The target was an acetyltransferase (GNAT) family protein from Methylobacterium.

Target sequence: MTASTITISTEADAAAKIVEDGLNAFNALHNGPDPTKPVWFICRDDQGTVLGGLQGFIQWDWFAIAMLWVREEHRGQGIGTRLLTEAEQEARKRGCIKFRLGTMTFQAPEFYKRFGYVEIGRMDDLPPGHSYIWMTKILPA

Starting minibinder sequence: GIEDLEKLYTITIIEDDPDLNYVAVEVTMYRISDDRYLILREYYDKDGNLIDTELEEEDKEDN

Computed backbone of the complex, before any changes:
């Protein structure tokens, strides 16, 4: 008699894809195919050096900001502002009127507040001693 | 013209969306004066061809 063995992997593999595809198929019954469209915004100087960037996702009429980073020696020069405003402008051209992000309290939540983002929720002690904040900005219809 | 202006930086927008006829937009910011900027947007198709261009002037914001 052979006992069954469950193997657990910490790396992505074919089994993980089966799980992912199953969830995607279930969701599609309710809201159609996943419409997510990634968009990158990469800022470079005239020598081609990357100064910073923003990654976002267009999902229906939402734009999610996943990453925003500017090289430390180039901060305070308006690059972060330009990346954010270019991303919002492109998202609006693509039909987005709703914007969202998550950030930790030691990052720059005040930066986003200056551009009309508001906190809608938080988790305390993520990481320990700090909070994770969800923020949104909703443009008038 | 524009080639005489100080180039500040370029933002490349990279899109992977089959509904679009372009895959990249190069947004170049030029200084016209201390308070004025010119923004050039150049749209490229998947083969690298420039297929559209837009110009916009922008004043330095009250920030």
């Amino acid at each position: 008699m052979t006992a069954s063995t469950i193997t657990i992997s910490t790396e992505a593999d074919a089994a993980a894809k089966i799980v992912e595809d199953g969830l995607n198929a279930f969701n599609a019954l309710h809201n159609g195919p996943d419409p997510t469209k990634p968009v990158w915004f990469i800022c470079r100087d005239d020598q081609g050096t990357v100064l910073g960037g923003l990654q976002g996702f267009i999902q229906w009429d939402w734009f999610a900001i996943a990453m925003l980073w500017v090289r430390e020696e180039h901060r305070g020069q308006g690059i972060g502002t330009r990346l954010l405003t270019e991303a919002e402008q492109e998202a609006r051209k693509r039909g987005c009127i709703k914007f969202r992000l998550g950030t930790m309290t030691f990052q720059a939540p005040e930066f986003y507040k200056r551009f009309g983002y508001v906190e809608i929720g938080r988790m305390d002690d993520l990481p320990p001693g700090h909070s994770y904040i969800w923020m949104t900005k909703i443009l008038p219809a | 013209g524009i080639e005489d202006l100080e180039k500040l930086y370029t933002i490349t927008i990279i899109e992977d969306d089959p509904d679009l006829n372009y895959v990249a937009v190069e947004v170049t910011m030029y200084r016209i004066s201390d308070d004025r900027y010119l923004i050039l947007r150049e749209y490229y198709d998947k083969d690298g061809n420039l297929i559209d261009t837009e110009l916009e002037e922008e004043d330095k914001e009250d920030n």

All structures and outcomes here were computed predictions, and none was checked by experiment.

Design 1 introduced E15T into the binder's first strand, and its predicted grip on the target tightened. E15 had formed a salt bridge with target R94 but lay near the similarly charged target E90. T15 still rested against target V39 and hydrogen-bonded to R94. The neutral hydroxyl probably kept a polar link to the arginine while relieving the repulsion. E15T was carried forward.

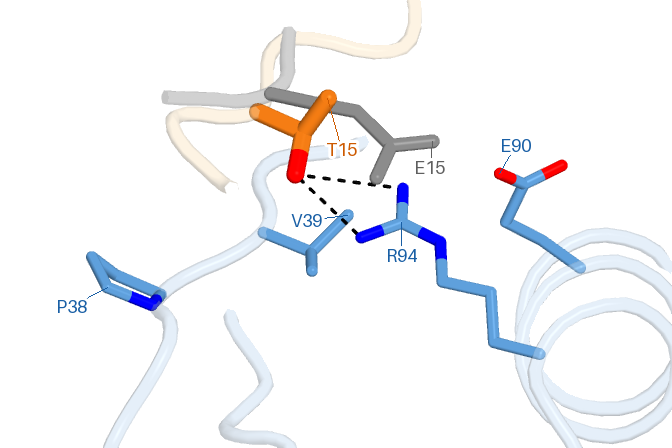
E15T, with the old side chain in gray, the new one in orange, and target P38, V39, E90 and R94 in blue. The close-ups each come from a single predicted structure, whose polar contacts are dashed; the description keeps to bonds found in a majority of the models.

Under I14A, V27R and Y43F in design 2, the modelled interface became much weaker. A14 kept the backbone hydrogen bond to target W40. R27, on the second strand, formed a salt bridge with target E86 but brought positive charge near target R82. F43, on the third strand, lost the tyrosine's hydrogen bond to target K93. Repulsion, crowding or the missing hydroxyl could each have contributed, and all three mutations were dropped.

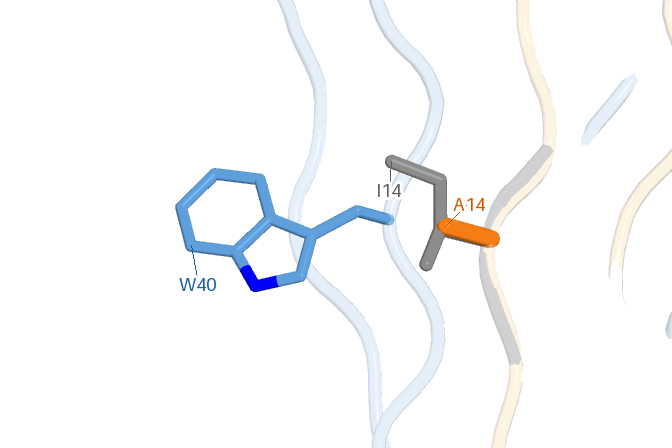
Binder mutation I14A beside target W40.

For design 3, the computed verdict on I39L was essentially unchanged binding. I39, on the third strand, had only grazed target R82, and L39 grazed target R82 and E86. Both contacts were apparently too marginal to matter, so I39 stayed.

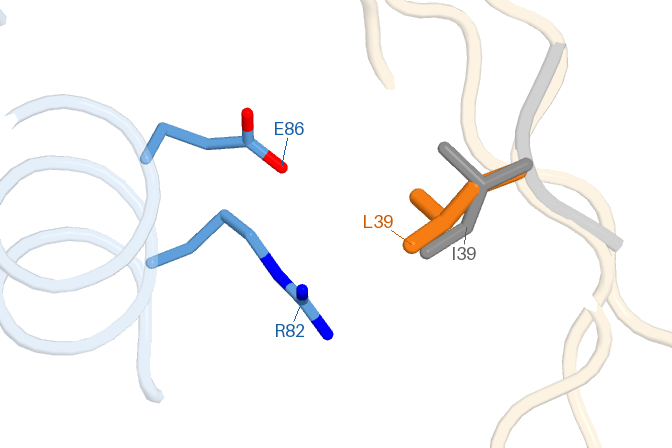
I39L with target R82 and E86.

Upon E61D in design 4, the complex was predicted to form about as readily. Neither acid held a lasting contact with the target from this position in the binder's tail. Design 1 remained the best design so far.

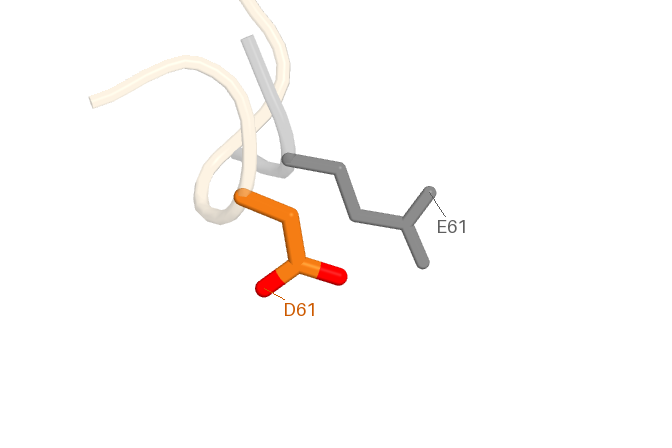
E61D, with no target residue near enough to draw.

Design 5, combining I14Y, A24V and D47N, was a predicted gain for binding. Y14 preserved the backbone hydrogen bond to target W40, lay against target W40 and I42, and hydrogen-bonded to target R44. Tyrosine suited this patch, offering a ring to the nonpolar residues and a hydroxyl to the arginine. Binder positions 24 and 47 had no stable target contact before or after, making I14Y the likeliest cause, though it was not tested alone. All three mutations were kept.

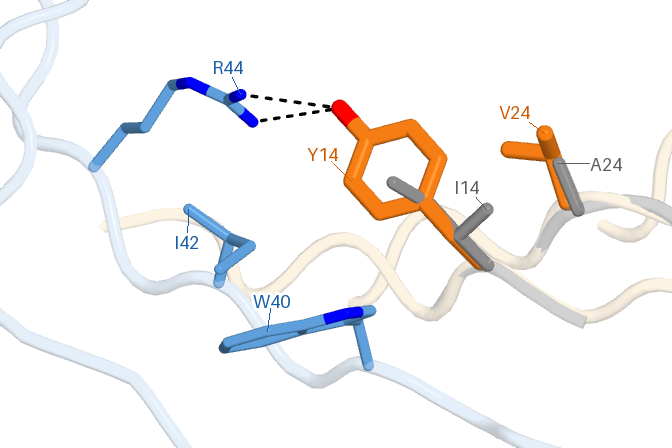
I14Y and A24V, shown with target W40, I42 and R44.

With V23S, I39L and E61D in design 6, the modelled grip neither tightened nor loosened appreciably relative to design 5. Binder L39 settled against target R82 while binder M29 lost contact with it, perhaps an even trade of nonpolar surface. Binder positions 23 and 61 did not engage the target. None of the mutations was retained.

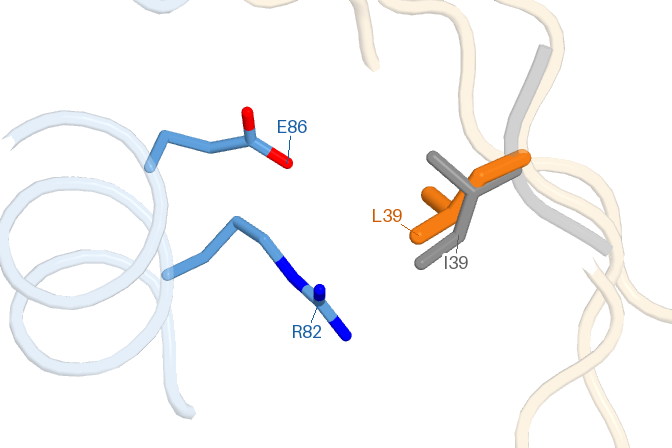
I39L near target R82 and E86.

Under E61D alone in design 7, now made on design 5, the predicted interface became neither stronger nor weaker. Shortening the acid again produced no persistent target contact, and E61 stayed.

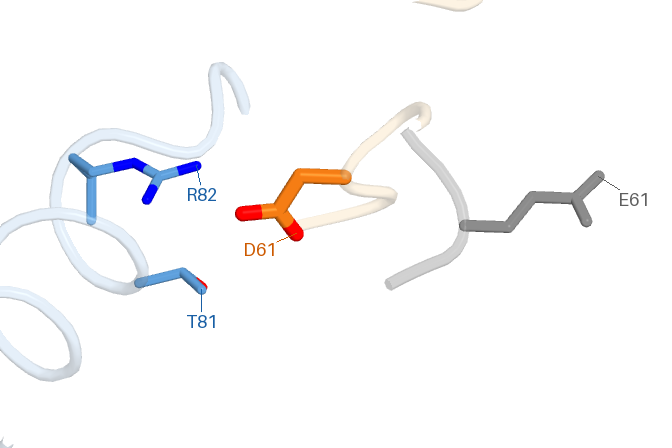
E61D with target T81 and R82, the old binder overlaid on the new pose.

In design 8, the computed verdict on D17A, L20Q, Y22L and E58Q was reduced binding. In the loop after the binder's first strand, D17 had formed salt bridges with target K37 and R94, L20 had leaned on target R94, and Y22 had hydrogen-bonded to target E90. None of their replacements held on to the target. On the fourth strand, E58Q exchanged a salt bridge with target R82 for a hydrogen bond. Losing acids opposite basic residues probably hurt, although the effects could not be separated. The set was discarded.

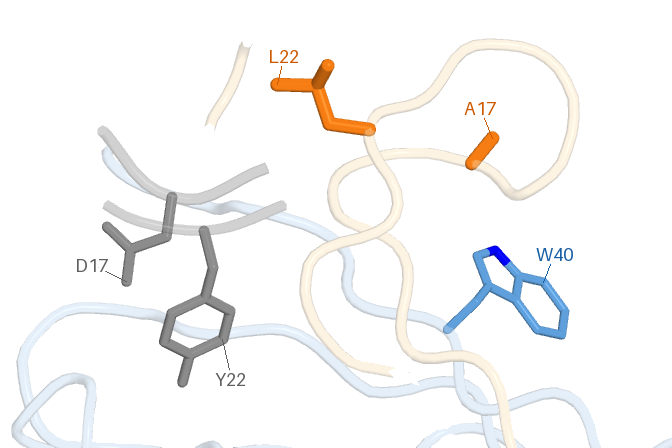
D17A and Y22L with target W40, the old binder superimposed on the new pose.

Upon I11L, L20D, Y22I and V27N in design 9, the complex was predicted to form far less readily. L11 reached target E86 in place of C43, I22 lacked the tyrosine's hydrogen bond to target E90, and N27 lost a faint contact with target E86. D20 gained a salt bridge to target R94, but binder T15 lost its hydrogen bond there, and binder D19 parted from target K37. The new charge pair apparently could not offset these scattered losses. Design 5 remained the best design so far.

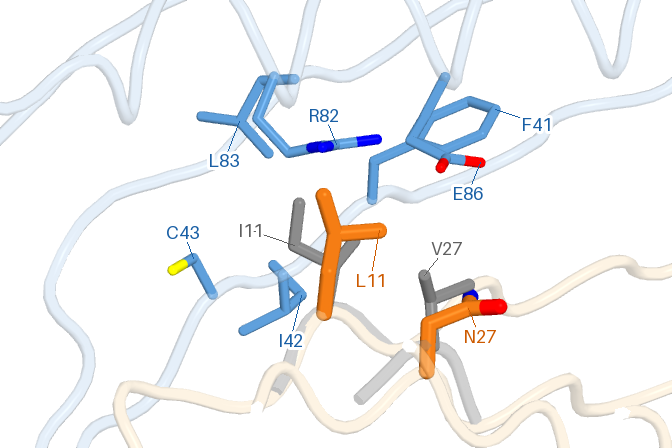
I11L and V27N with target F41, I42, C43, R82, L83 and E86.

Design 10, carrying V23T, E42Q, N47D and E61D, was binding-neutral in the prediction. None of these binder positions made steady contact with the target before or after, which probably explained why even changes of charge were tolerated. The mutations were not kept.

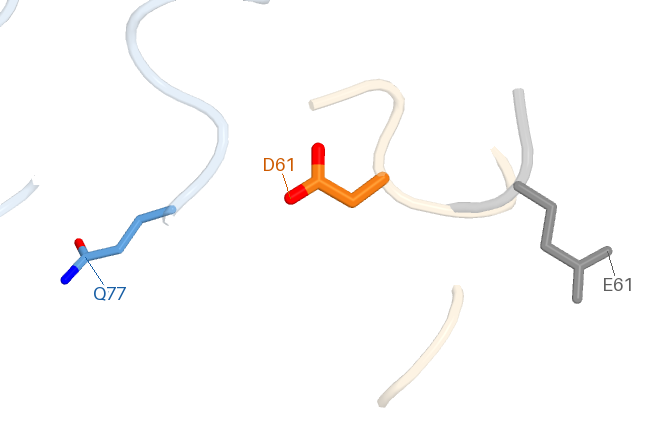
E61D and target Q77, with the old binder laid over the new pose.

With Y14I, T15F, I39V and D59Y in design 11, the predicted grip loosened sharply. I14 kept its backbone bond but gave up the tyrosine's other contacts with target W40, I42 and R44. F15 spread over target V39, E90 and R94 without threonine's hydrogen bond. V39 only brushed target R82, and Y59 found no partner. Binder D19, Y22 and E54 also lost polar links to target K37, E90 and K93, respectively. Removing the tyrosine and placing a bulky ring among charged residues were both plausible causes. The set was dropped.

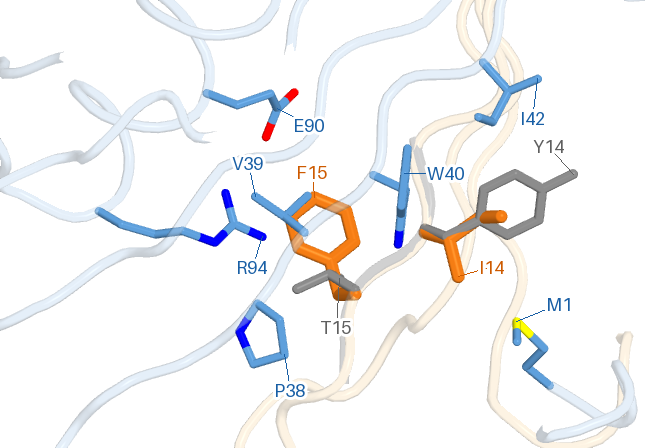
Y14I and T15F, with target residues including V39, W40, I42, E90 and R94.

Under M29K, I39L, E58V and E61D in design 12, the modelled interface became stronger. The contacts around target R82 were rearranged: K29 lost the methionine's contact and V58 lost the glutamate's salt bridge, while L39 pressed against the arginine and D61 took over as its charged partner. D61 also lay against target G78 and T81, and binder D62 gained a backbone hydrogen bond to T81. Elsewhere, binder E54 lost its salt bridge with target K93.

I39L and E61D had been neutral before, even together in design 6. This suggested that M29K, E58V or both helped the tail dock, perhaps by freeing target R82. All four mutations passed into the new best design so far.

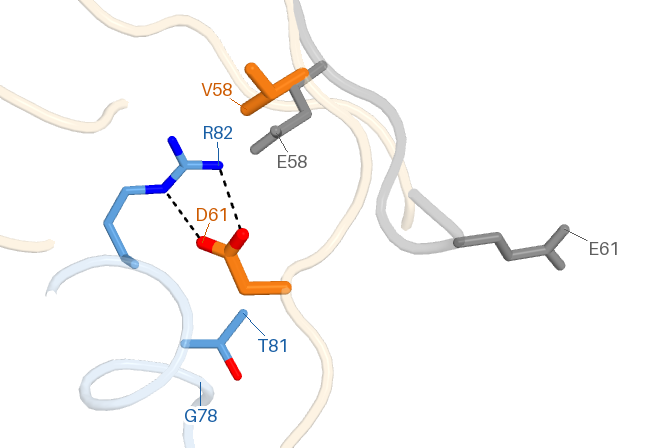
E61D and E58V with target G78, T81 and R82, the old binder overlaid on the new pose.

For design 13, the computed verdict on V27Y was greatly reduced binding. V27 had sat against target E86. Y27 kept that contact and hydrogen-bonded to target R82, but binder L39 came away from R82 and binder Y9 from target I79. The larger side chain seemed to gain contacts at its neighbors' expense, and V27 stayed.

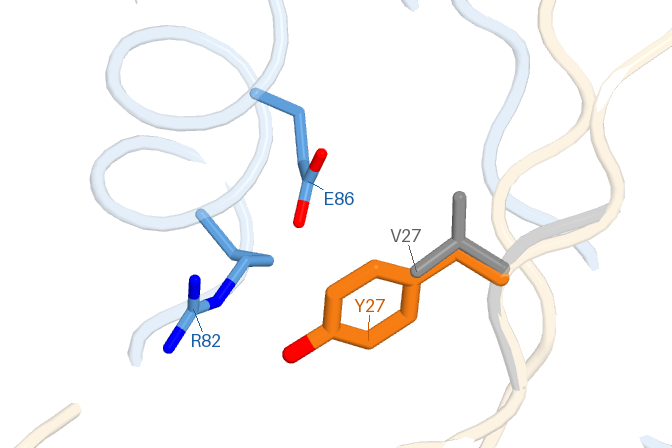
V27Y beside target R82 and E86.

Upon Y9A, L20Q and D61W in design 14, the modelled complex formed much less readily. Y9, on the first strand, had covered target C43, I79 and R82, whereas A9 offered only a backbone hydrogen bond to R82. W61 lost the aspartate's contacts, including its salt bridge, and binder D62 released target T81. Q20 still lay against target R94, so the missing ring and the loosened tail were the likelier causes, though neither was isolated. The mutations were discarded.

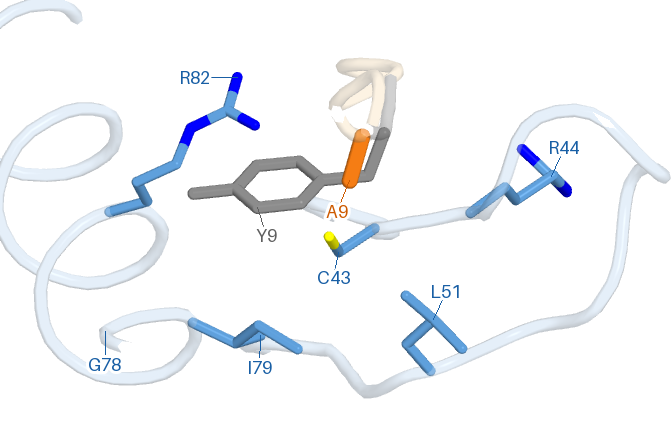
Y9A among target C43, R44, L51, G78, I79 and R82.

Design 15, with L39V alone, was a large predicted loss for binding. V39 no longer reached target R82, and binder Y9 and Y22 stopped nestling against target I79 and E90, respectively. New contacts along the first strand did not compensate. Leucine's reach apparently mattered in the arrangement inherited from design 12, although it had offered no advantage over isoleucine earlier. L39 stayed.

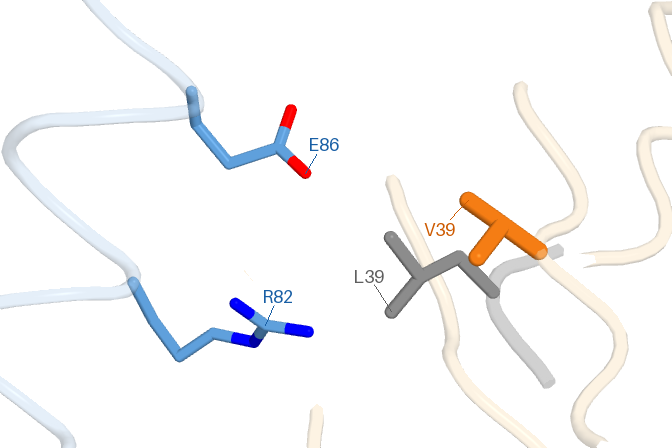
L39V with target R82 and E86.

With Y14E, V24T, D35E and N63Q in design 16, the predicted grip loosened. E14 retained only the backbone bond to target W40, losing the ring's contacts and the hydrogen bond to target R44. Q63, like N63, met target G76 and made a backbone hydrogen bond to target R114, while binder positions 24 and 35 stayed out of the interface. Y14E was therefore the most plausible cause. The set was not kept.

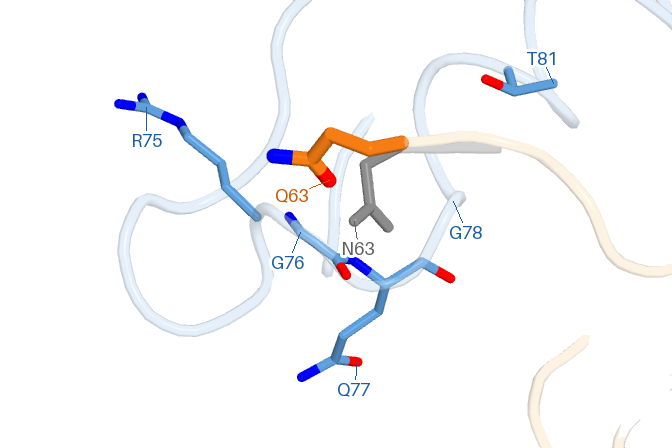
N63Q with target R75, G76, Q77, G78 and T81.

Under I11L in design 17, the modelled interface became weaker. I11 had fitted among target F41, C43, R82 and L83, where a strand met a helix. As in design 9, L11 exchanged target C43 for E86. Since the two side chains were the same size, isoleucine's branching near the backbone probably suited this pocket and the binder's strand better. I11 stayed.

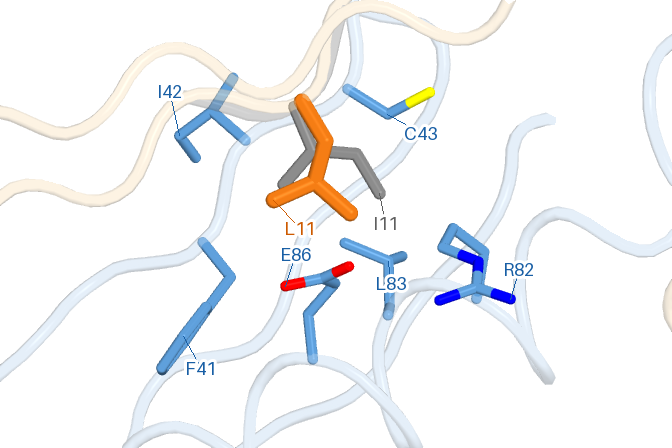
I11L among target F41, I42, C43, R82, L83 and E86.

Design 12 was the best overall. It carried I14Y, E15T, A24V, M29K, I39L, D47N, E58V and E61D, had a confidently modelled interface, and was predicted to bind far better than the starting design.

Final sequence: GIEDLEKLYTITIYTDDPDLNYVVVEVTKYRISDDRYLLLREYYDKNGNLIDTELEEVDKDDN

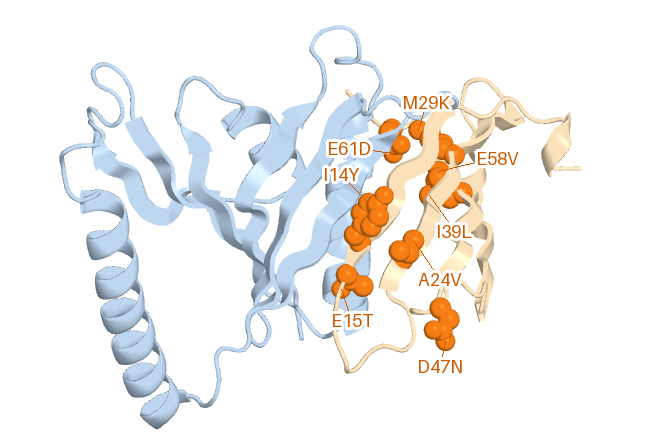
The final complex, with the target in pale blue, the binder in pale orange, and side chains that differ from the start as orange spheres.

The predictions favored a binder that paired a strand with the target's, through backbone bonds from binder T10, T12 and Y14 to target R44, I42 and W40. Along that strand they favored tyrosines at 9 and 14, isoleucine at 11, and a small neutral hydroxyl at 15. The following loop did best with its acids at 17 and 19 facing target K37, L20 against target R94, and Y22 bonded to target E90, though that evidence came from combined mutations. Facing the target's helix, the favored binder had a compact valine at 27, leucine at 39, polar links from R41 and Y43, and a tail whose D61 paired with target R82 when accompanied by K29 and V58.

The predictions argued against bulk at binder position 27, leucine at 11, an acid at 15, and shortening L39 once the tail had docked. Combinations that removed the tyrosine at 9 or 14, or stripped the loop's polar contacts, also fared poorly, while changes confined to positions outside the interface made little difference.